# A nanobody against the helical face of a BlaI/MecI/CopY regulator

A surface that mixes exposed hydrocarbon with charged side chains poses a chemical problem: a binder must cover the greasy parts without stranding polar groups away from water. The site on this target, a BlaI/MecI/CopY family transcriptional regulator from Eubacteriales, was such a surface, with leucines and glutamates side by side on helices bordered by loops.

Target sequence: MERKKTRLNESEMKVMQIIWNAGHPITGQQVLGQITEQYKGSWHPRTIYPLMRKLSEKGMIRDVGSARVGKVYARQFLPAISRPEYMALRIMETLPEAELPQFLSYFSY

Starting nanobody: EVQLVESGGGLVQTGDSLRLSCAASGSTHPIIFTAWFRQAPGKQRELVARVILGGSPKYADFAKVRFTISRDTAKQTVYLQMSSLRPEDTAVYYCAVLVNGKAYWGQGTQVTVSS

Folding the sequences together gives this model.
Amino acid sequence: MERKKTRLNESEMKVMQIIWNAGHPITGQQVLGQITEQYKGSWHPRTIYPLMRKLSEKGMIRDVGSARVGKVYARQFLPAISRPEYMALRIMETLPEAELPQFLSYFSY
Amino acid sequence: EVQLVESGGGLVQTGDSLRLSCAASGSTHPIIFTAWFRQAPGKQRELVARVILGGSPKYADFAKVRFTISRDTAKQTVYLQMSSLRPEDTAVYYCAVLVNGKAYWGQGTQVTVSS
Repeated sequence: MERKKTRLNESEMKVMQIIWNAGHPITGQQVLGQITEQYKGSWHPRTIYPLMRKLSEKGMIRDVGSARVGKVYARQFLPAISRPEYMALRIMETLPEAELPQFLSYFSY
Repeated sequence: EVQLVESGGGLVQTGDSLRLSCAASGSTHPIIFTAWFRQAPGKQRELVARVILGGSPKYADFAKVRFTISRDTAKQTVYLQMSSLRPEDTAVYYCAVLVNGKAYWGQGTQVTVSS
């Protein structure tokens, strides 16, 4: 069985940039609106909601409950991993194993 | 401030099993990176196993079949299950975690495997 990778593809990264930049719990509809404004491409609910589900399964975002948005309730999300933490994980994945202790030492202070 | 307490080491015979534990205390944040390293006398510290949050464990070649890294999130504890131990596994074993943007190291636990 192939091991699951935690690396985000281009579309997943764009969604995460929106969520990381939001500074508050965010709904899928808000993500759709903001990503359409910020990035070129055809963004659609059929694309965004599966991407957010995949990000949740990867542990990148977490469901923080539902909130009333107009006359309906919508699920809201926050990052489960911060942008700096994600970047550190990417570096550690490719860093030679012998250099891991030195890399980690930069986080001790 | 997070403190790491390692335990489970000791003197064992070739072929025995041991489970090392590394208990983290003092943090409410998720541990995003966990690793076990080992260092034998006169040798450089080497990776045994590591896992990032949301990923699968990765192992050094010598550990792939015999060792298993795992985590109990409720106890904030990281484990290294070692099976079929050999004299060349003799080393001080260290756990390391990354949590809330900081890395923490345990003080080390000695594992000695006699023939």

All structures and binding outcomes here were computed, with no affinity measurements behind them. Numbering is sequential along each chain and follows no antibody convention. Each design added one substitution to the reference, the best sequence up to that point, and was compared with it.

## CDR2 and the charged rim

Changing binder Lys58 to Asp was predicted to diminish binding. The lysine had grazed target Arg3 and Glu93, whereas the aspartate variant could not be placed reliably. An acid may have been unwelcome near Glu93.

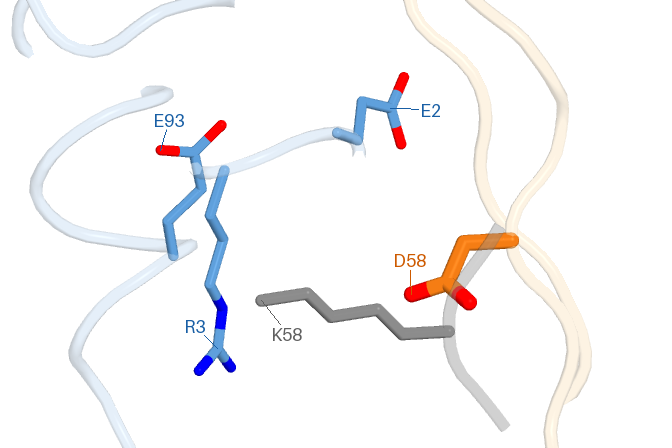
Binder Lys58 to Asp, with the old side chain in gray, the new in orange, and target Glu2, Arg3 and Glu93 in blue. The close-ups each come from a single predicted structure, whose polar contacts are dashed; the text follows the consensus of the predictions, so the two can differ.

Binder Lys58 to Gly also diminished predicted binding and left the docking uncertain. Since glycine adds no charge, the shared problem was more plausibly the loss of lysine, light though its contacts had been.

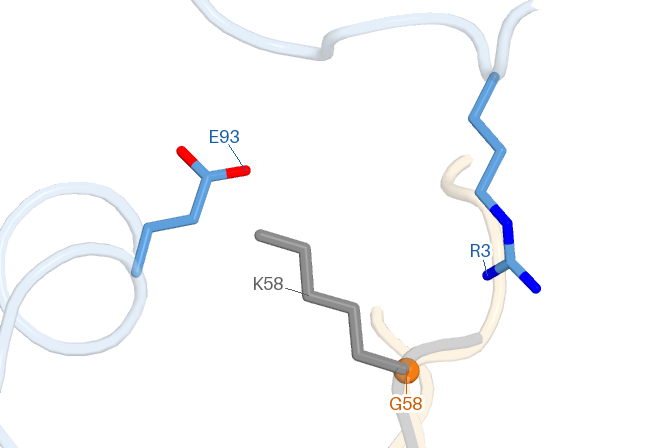
Binder Lys58 to Gly, overlaid on the reference pose, with target Arg3 and Glu93.

With binder Pro57 to Arg, predicted binding stayed about level. Neither residue kept a consistent hold on the target. Binder Lys58 gained a salt bridge to target Glu97 while binder Arg50 lost its hydrogen bond to the target Met92 backbone, perhaps an even trade.

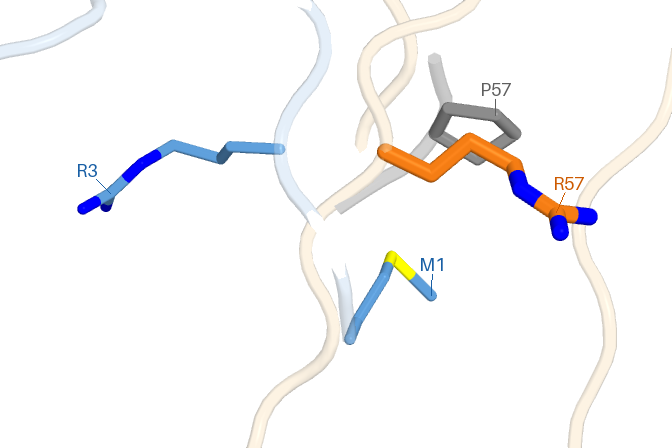
Binder Pro57 to Arg, with target Met1 and Arg3.

Binder Pro57 to Lys likewise made little difference to modelled binding. Again the position found no lasting partner, and the same salt bridge replaced the same hydrogen bond. An added contact between binder Phe37 and target Leu104 brought no evident benefit, and proline stayed.

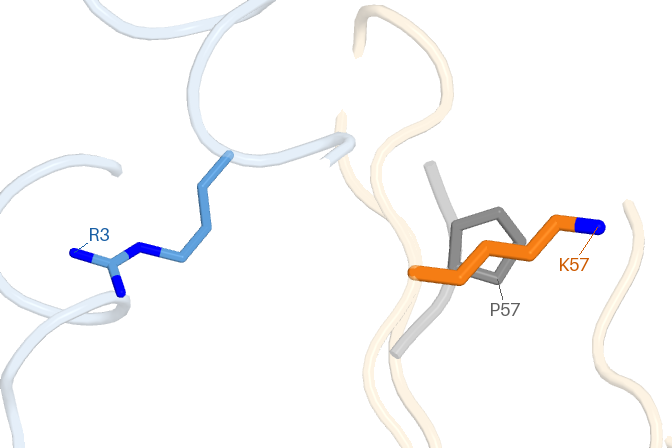
Binder Pro57 to Lys, with target Arg3.

Substituting binder Arg50 to Lys left predicted binding essentially unchanged. Lysine preserved the hydrogen bond to the target Met92 backbone but gave up contact with target Leu100, and binder Lys58 came near the like-charged target Lys4. Either basic donor seemed adequate, and the starting sequence remained the reference.

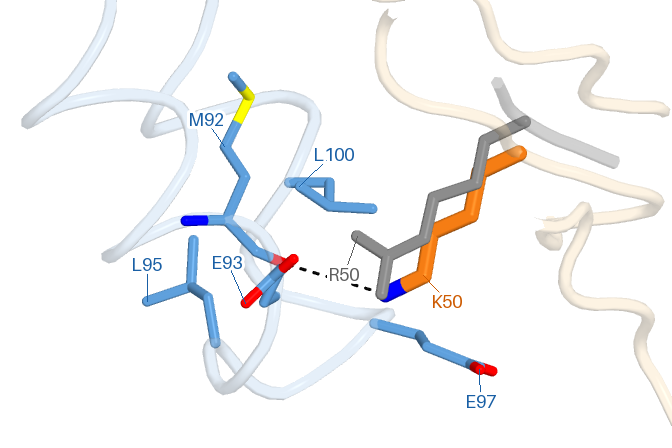
Binder Arg50 to Lys, with target Met92, Glu93, Glu97 and Leu100.

## The binder loops around target Glu57, Ile81 and Glu85

Binder Gly54 to Asn was predicted to boost binding greatly. Glycine had only brushed target Thr6, but asparagine hydrogen-bonded to the backbone of target Glu57 and rested against target Lys58. Binder Leu53 also gained contacts with target Thr6 and Leu89, and binder Ile32 with target Ile81. The amide probably anchored the loop at the end of a target helix and helped seat its neighbors. This design became the reference.

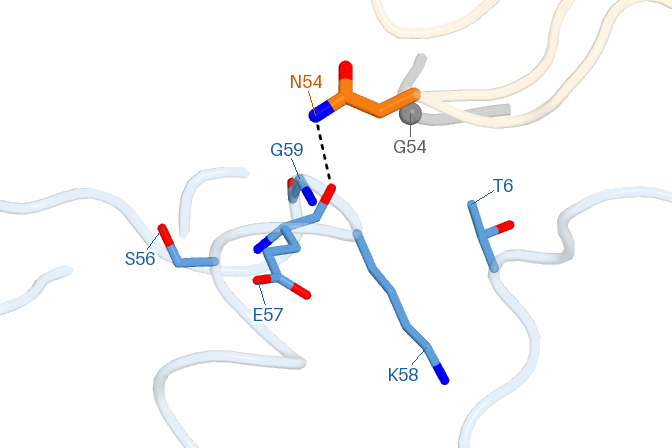
Binder Gly54 to Asn, with target Thr6, Glu57 and Lys58.

Predicted binding held steady after binder Ile32 to Thr. Isoleucine had lain against target Ile81, Glu85 and Leu89; threonine kept the first two and hydrogen-bonded to Glu85. That bond may have been offset by lost packing, including that of binder Leu53 against target Ile81. The substitution was not kept.

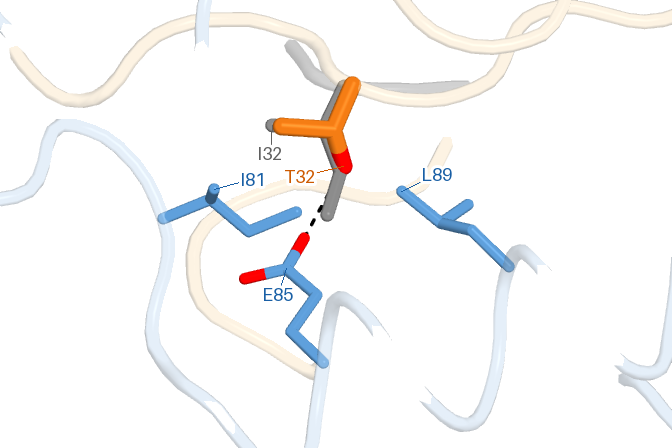
Binder Ile32 to Thr, with target Ile81, Glu85 and Leu89.

In CDR3, binder Asn100 to Trp was predicted to diminish binding. A glancing contact with target Glu85 became a hydrogen bond involving the backbone, but binder Leu53 lost target Ile81. The bulky indole found no steady packing of its own and may have disturbed the fit nearby.

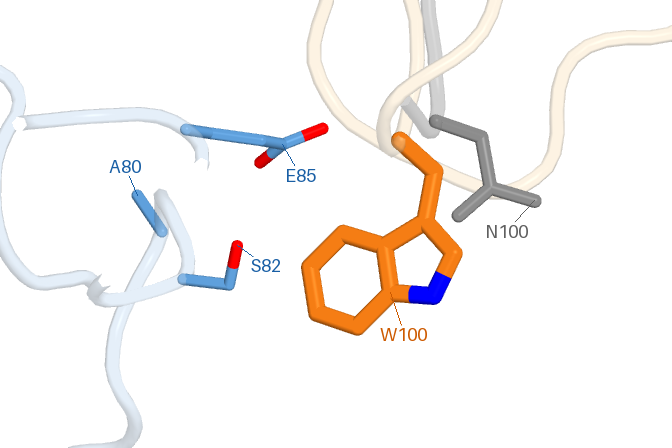
Binder Asn100 to Trp, with target Ala80, Ser82 and Glu85.

Binder Pro30 to Met was neutral for predicted binding and was not adopted. Proline had skimmed target Ala80, and methionine reached Gly59 and Ile81 as well, but just as faintly. A backbone hydrogen bond between binder Ser56 and target Lys4 disappeared. Position 30 seemed too peripheral to bury a longer side chain.

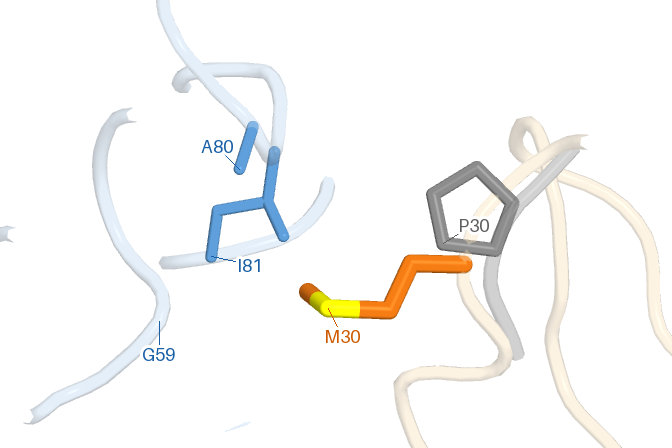
Binder Pro30 to Met, with target Gly59, Ala80 and Ile81.

## The CDR2 tip and the target's N-terminal segment

Binder Leu53 to Thr sharply diminished predicted binding. Leucine had bridged target Thr6, Ile81 and Leu89, and with threonine no dependable binding geometry emerged. The shorter, more polar side chain probably could not fill this largely nonpolar patch.

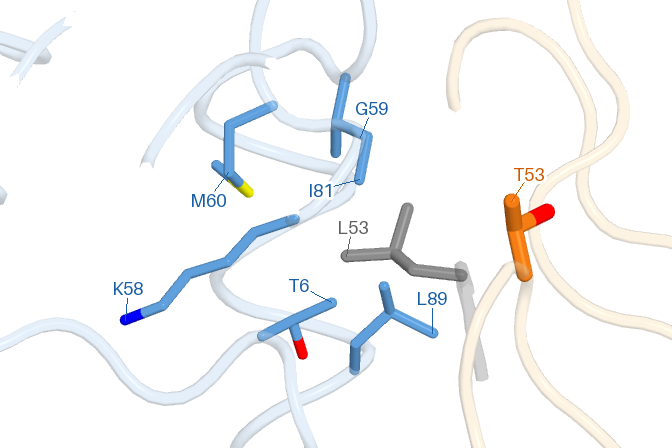
Binder Leu53 to Thr, with target Thr6, Met60, Ile81 and Leu89.

Changing binder Asn54 to Phe was expected to diminish binding. The ring met target Thr6 and Met60 but could not reproduce the hydrogen bond to the target Glu57 backbone, and binder Ser56 lost its bonds to target Lys4. As both glycine and phenylalanine trailed asparagine, polar anchoring appeared to matter more than bulk.

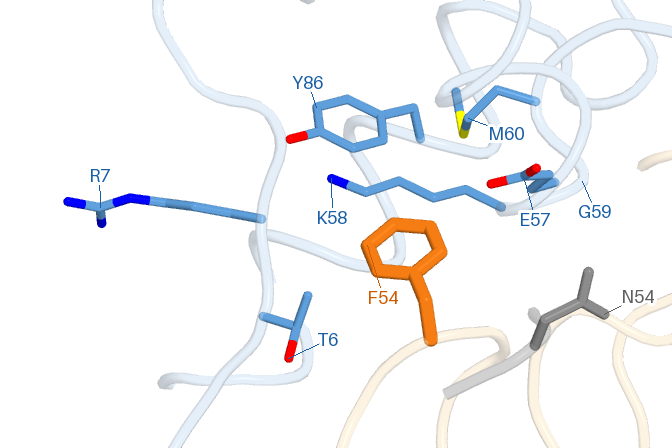
Binder Asn54 to Phe, with target Thr6, Glu57, Lys58 and Met60.

Modelled binding was greatly diminished by binder Gly55 to Pro. Glycine had made only light contact with target Lys4 and Thr6, whereas proline pressed against Lys5 and Thr6. However, binder Asn54 lost both target Glu57 and Lys58, and binder Ile52 lost target Glu93. Proline's restricted backbone likely reshaped the turn and displaced the anchor next door.

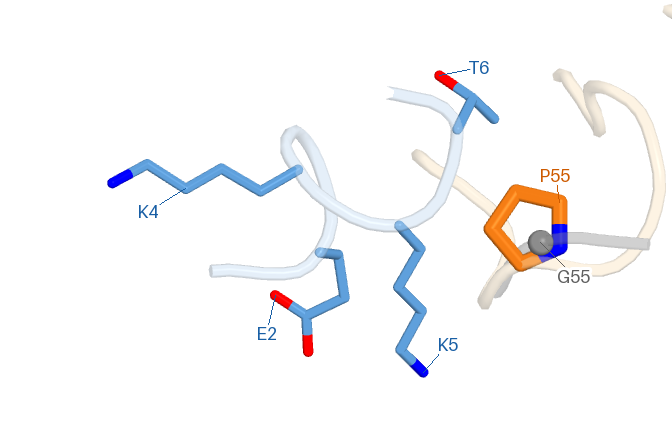
Binder Gly55 to Pro, with target Lys4, Lys5 and Thr6.

## CDR1 and CDR3 at target Glu85

Binder Ile32 to Ser was predicted to boost binding. Serine hydrogen-bonded to target Glu85, kept Leu89 and released Ile81, while binder Leu98 gained contact with Glu85. Threonine had made the same bond without a benefit, so serine's smaller size may have mattered, allowing binder Leu53 to stay on target Ile81. Ser32 joined Asn54 in the reference.

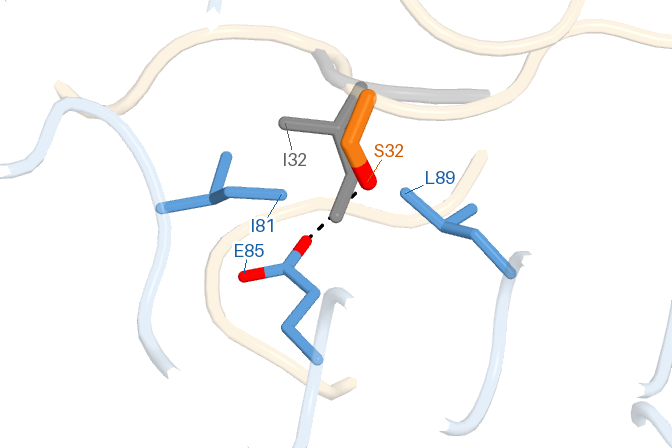
Binder Ile32 to Ser, with target Ile81, Glu85 and Leu89.

Binder Gly101 to Leu boosted predicted binding further. The backbone hydrogen bond to target Glu85 survived, and the new side chain lay across target Pro84, Glu85 and Phe107. Binder Asn100 added its own backbone bond to Glu85, although binder Leu98 lost Phe107. Leucine plausibly covered nonpolar surface that glycine had left open, and it was carried forward.

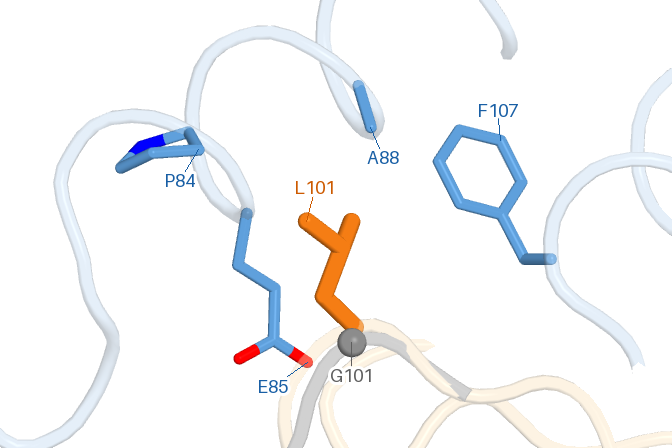
Binder Gly101 to Leu, with target Pro84, Glu85, Ala88 and Phe107.

On this reference, binder Ser32 to Thr was predicted to diminish binding. Threonine kept serine's contacts and added target Ile81, so its extra methyl may have crowded the site. Binder Arg50 also lost its bond to target Met92, but that had happened in neutral designs too. The contacts did not settle the cause.

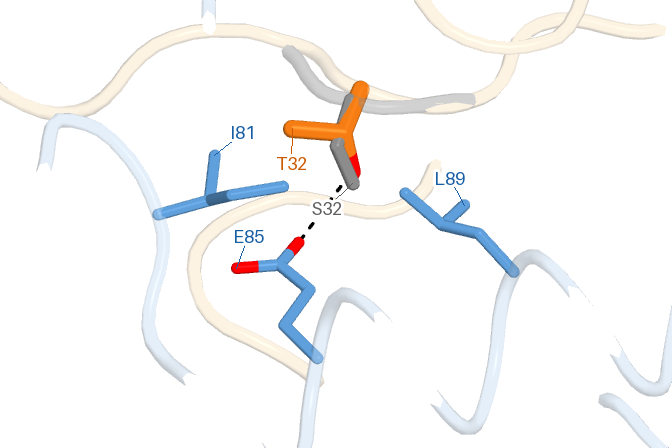
Binder Ser32 to Thr, with target Ile81, Glu85 and Leu89.

## The CDR2 turn at target Thr6

Binder Gly55 to Asn left computed binding much as it was. In place of glycine's faint contacts, asparagine leaned on target Lys5 and hydrogen-bonded to Thr6. Meanwhile binder Leu53 lost Thr6, and binder Arg50 lost its bonds to the backbone of target Met92 and Glu93. Gains and losses apparently cancelled, and glycine stayed.

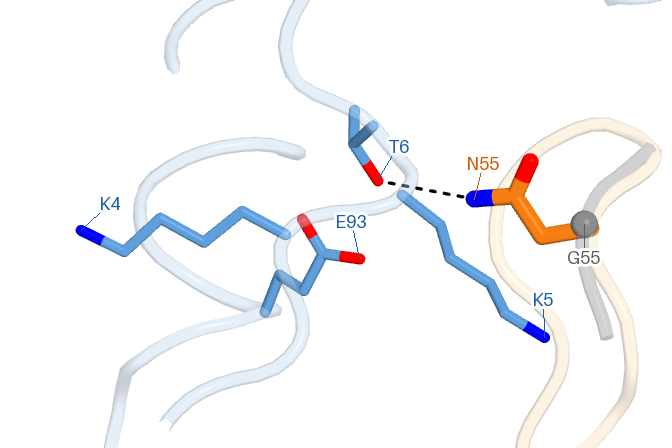
Binder Gly55 to Asn, with target Lys4, Lys5, Thr6 and Glu93.

## The whole interface

The best design combined Gly54 to Asn, Ile32 to Ser and Gly101 to Leu. Together they were predicted to boost binding greatly over the starting nanobody, and the interface was modelled with confidence.

Final nanobody: EVQLVESGGGLVQTGDSLRLSCAASGSTHPISFTAWFRQAPGKQRELVARVILNGSPKYADFAKVRFTISRDTAKQTVYLQMSSLRPEDTAVYYCAVLVNLKAYWGQGTQVTVSS

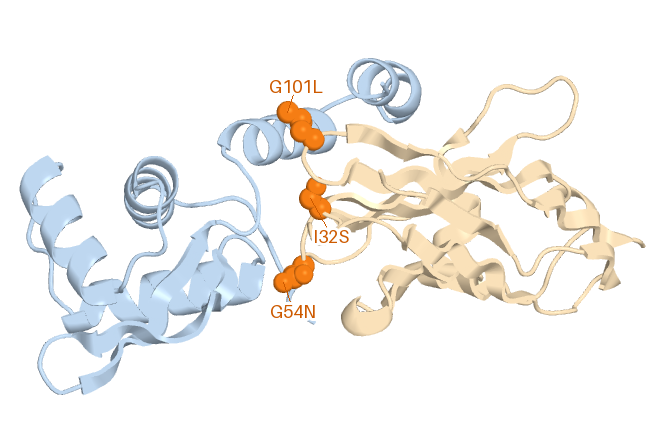
The final complex, with the target in pale blue, the binder in pale orange and the side chains that differ from the start as orange spheres.

The predictions favored a hydrophobic center bordered by well-placed polar groups. Binder Phe33, Phe37, Leu47 and Trp105 covered target Met92, Leu100, Pro101 and Leu104, though none was varied. Among the tested binder positions, leucine was favored at 53, against target Thr6, Ile81 and Leu89, and at 101, against target Pro84 and Phe107. The preferred polar residues were an asparagine at 54 to reach the target Glu57 backbone, a small serine at 32 to bond with target Glu85, and a lysine at 58, which ended in a salt bridge with target Glu97. Binder position 50 accepted either arginine or lysine, and the substitutions at 30 and 57 offered no gain.

The predictions argued most strongly against threonine at binder position 53 and proline at 55. They also disfavored the large aromatics tried at 54 and 100, aspartate or glycine at 58, and branched side chains in place of serine at 32. A new contact tended not to help when it loosened the hold of binder Leu53 or Asn54.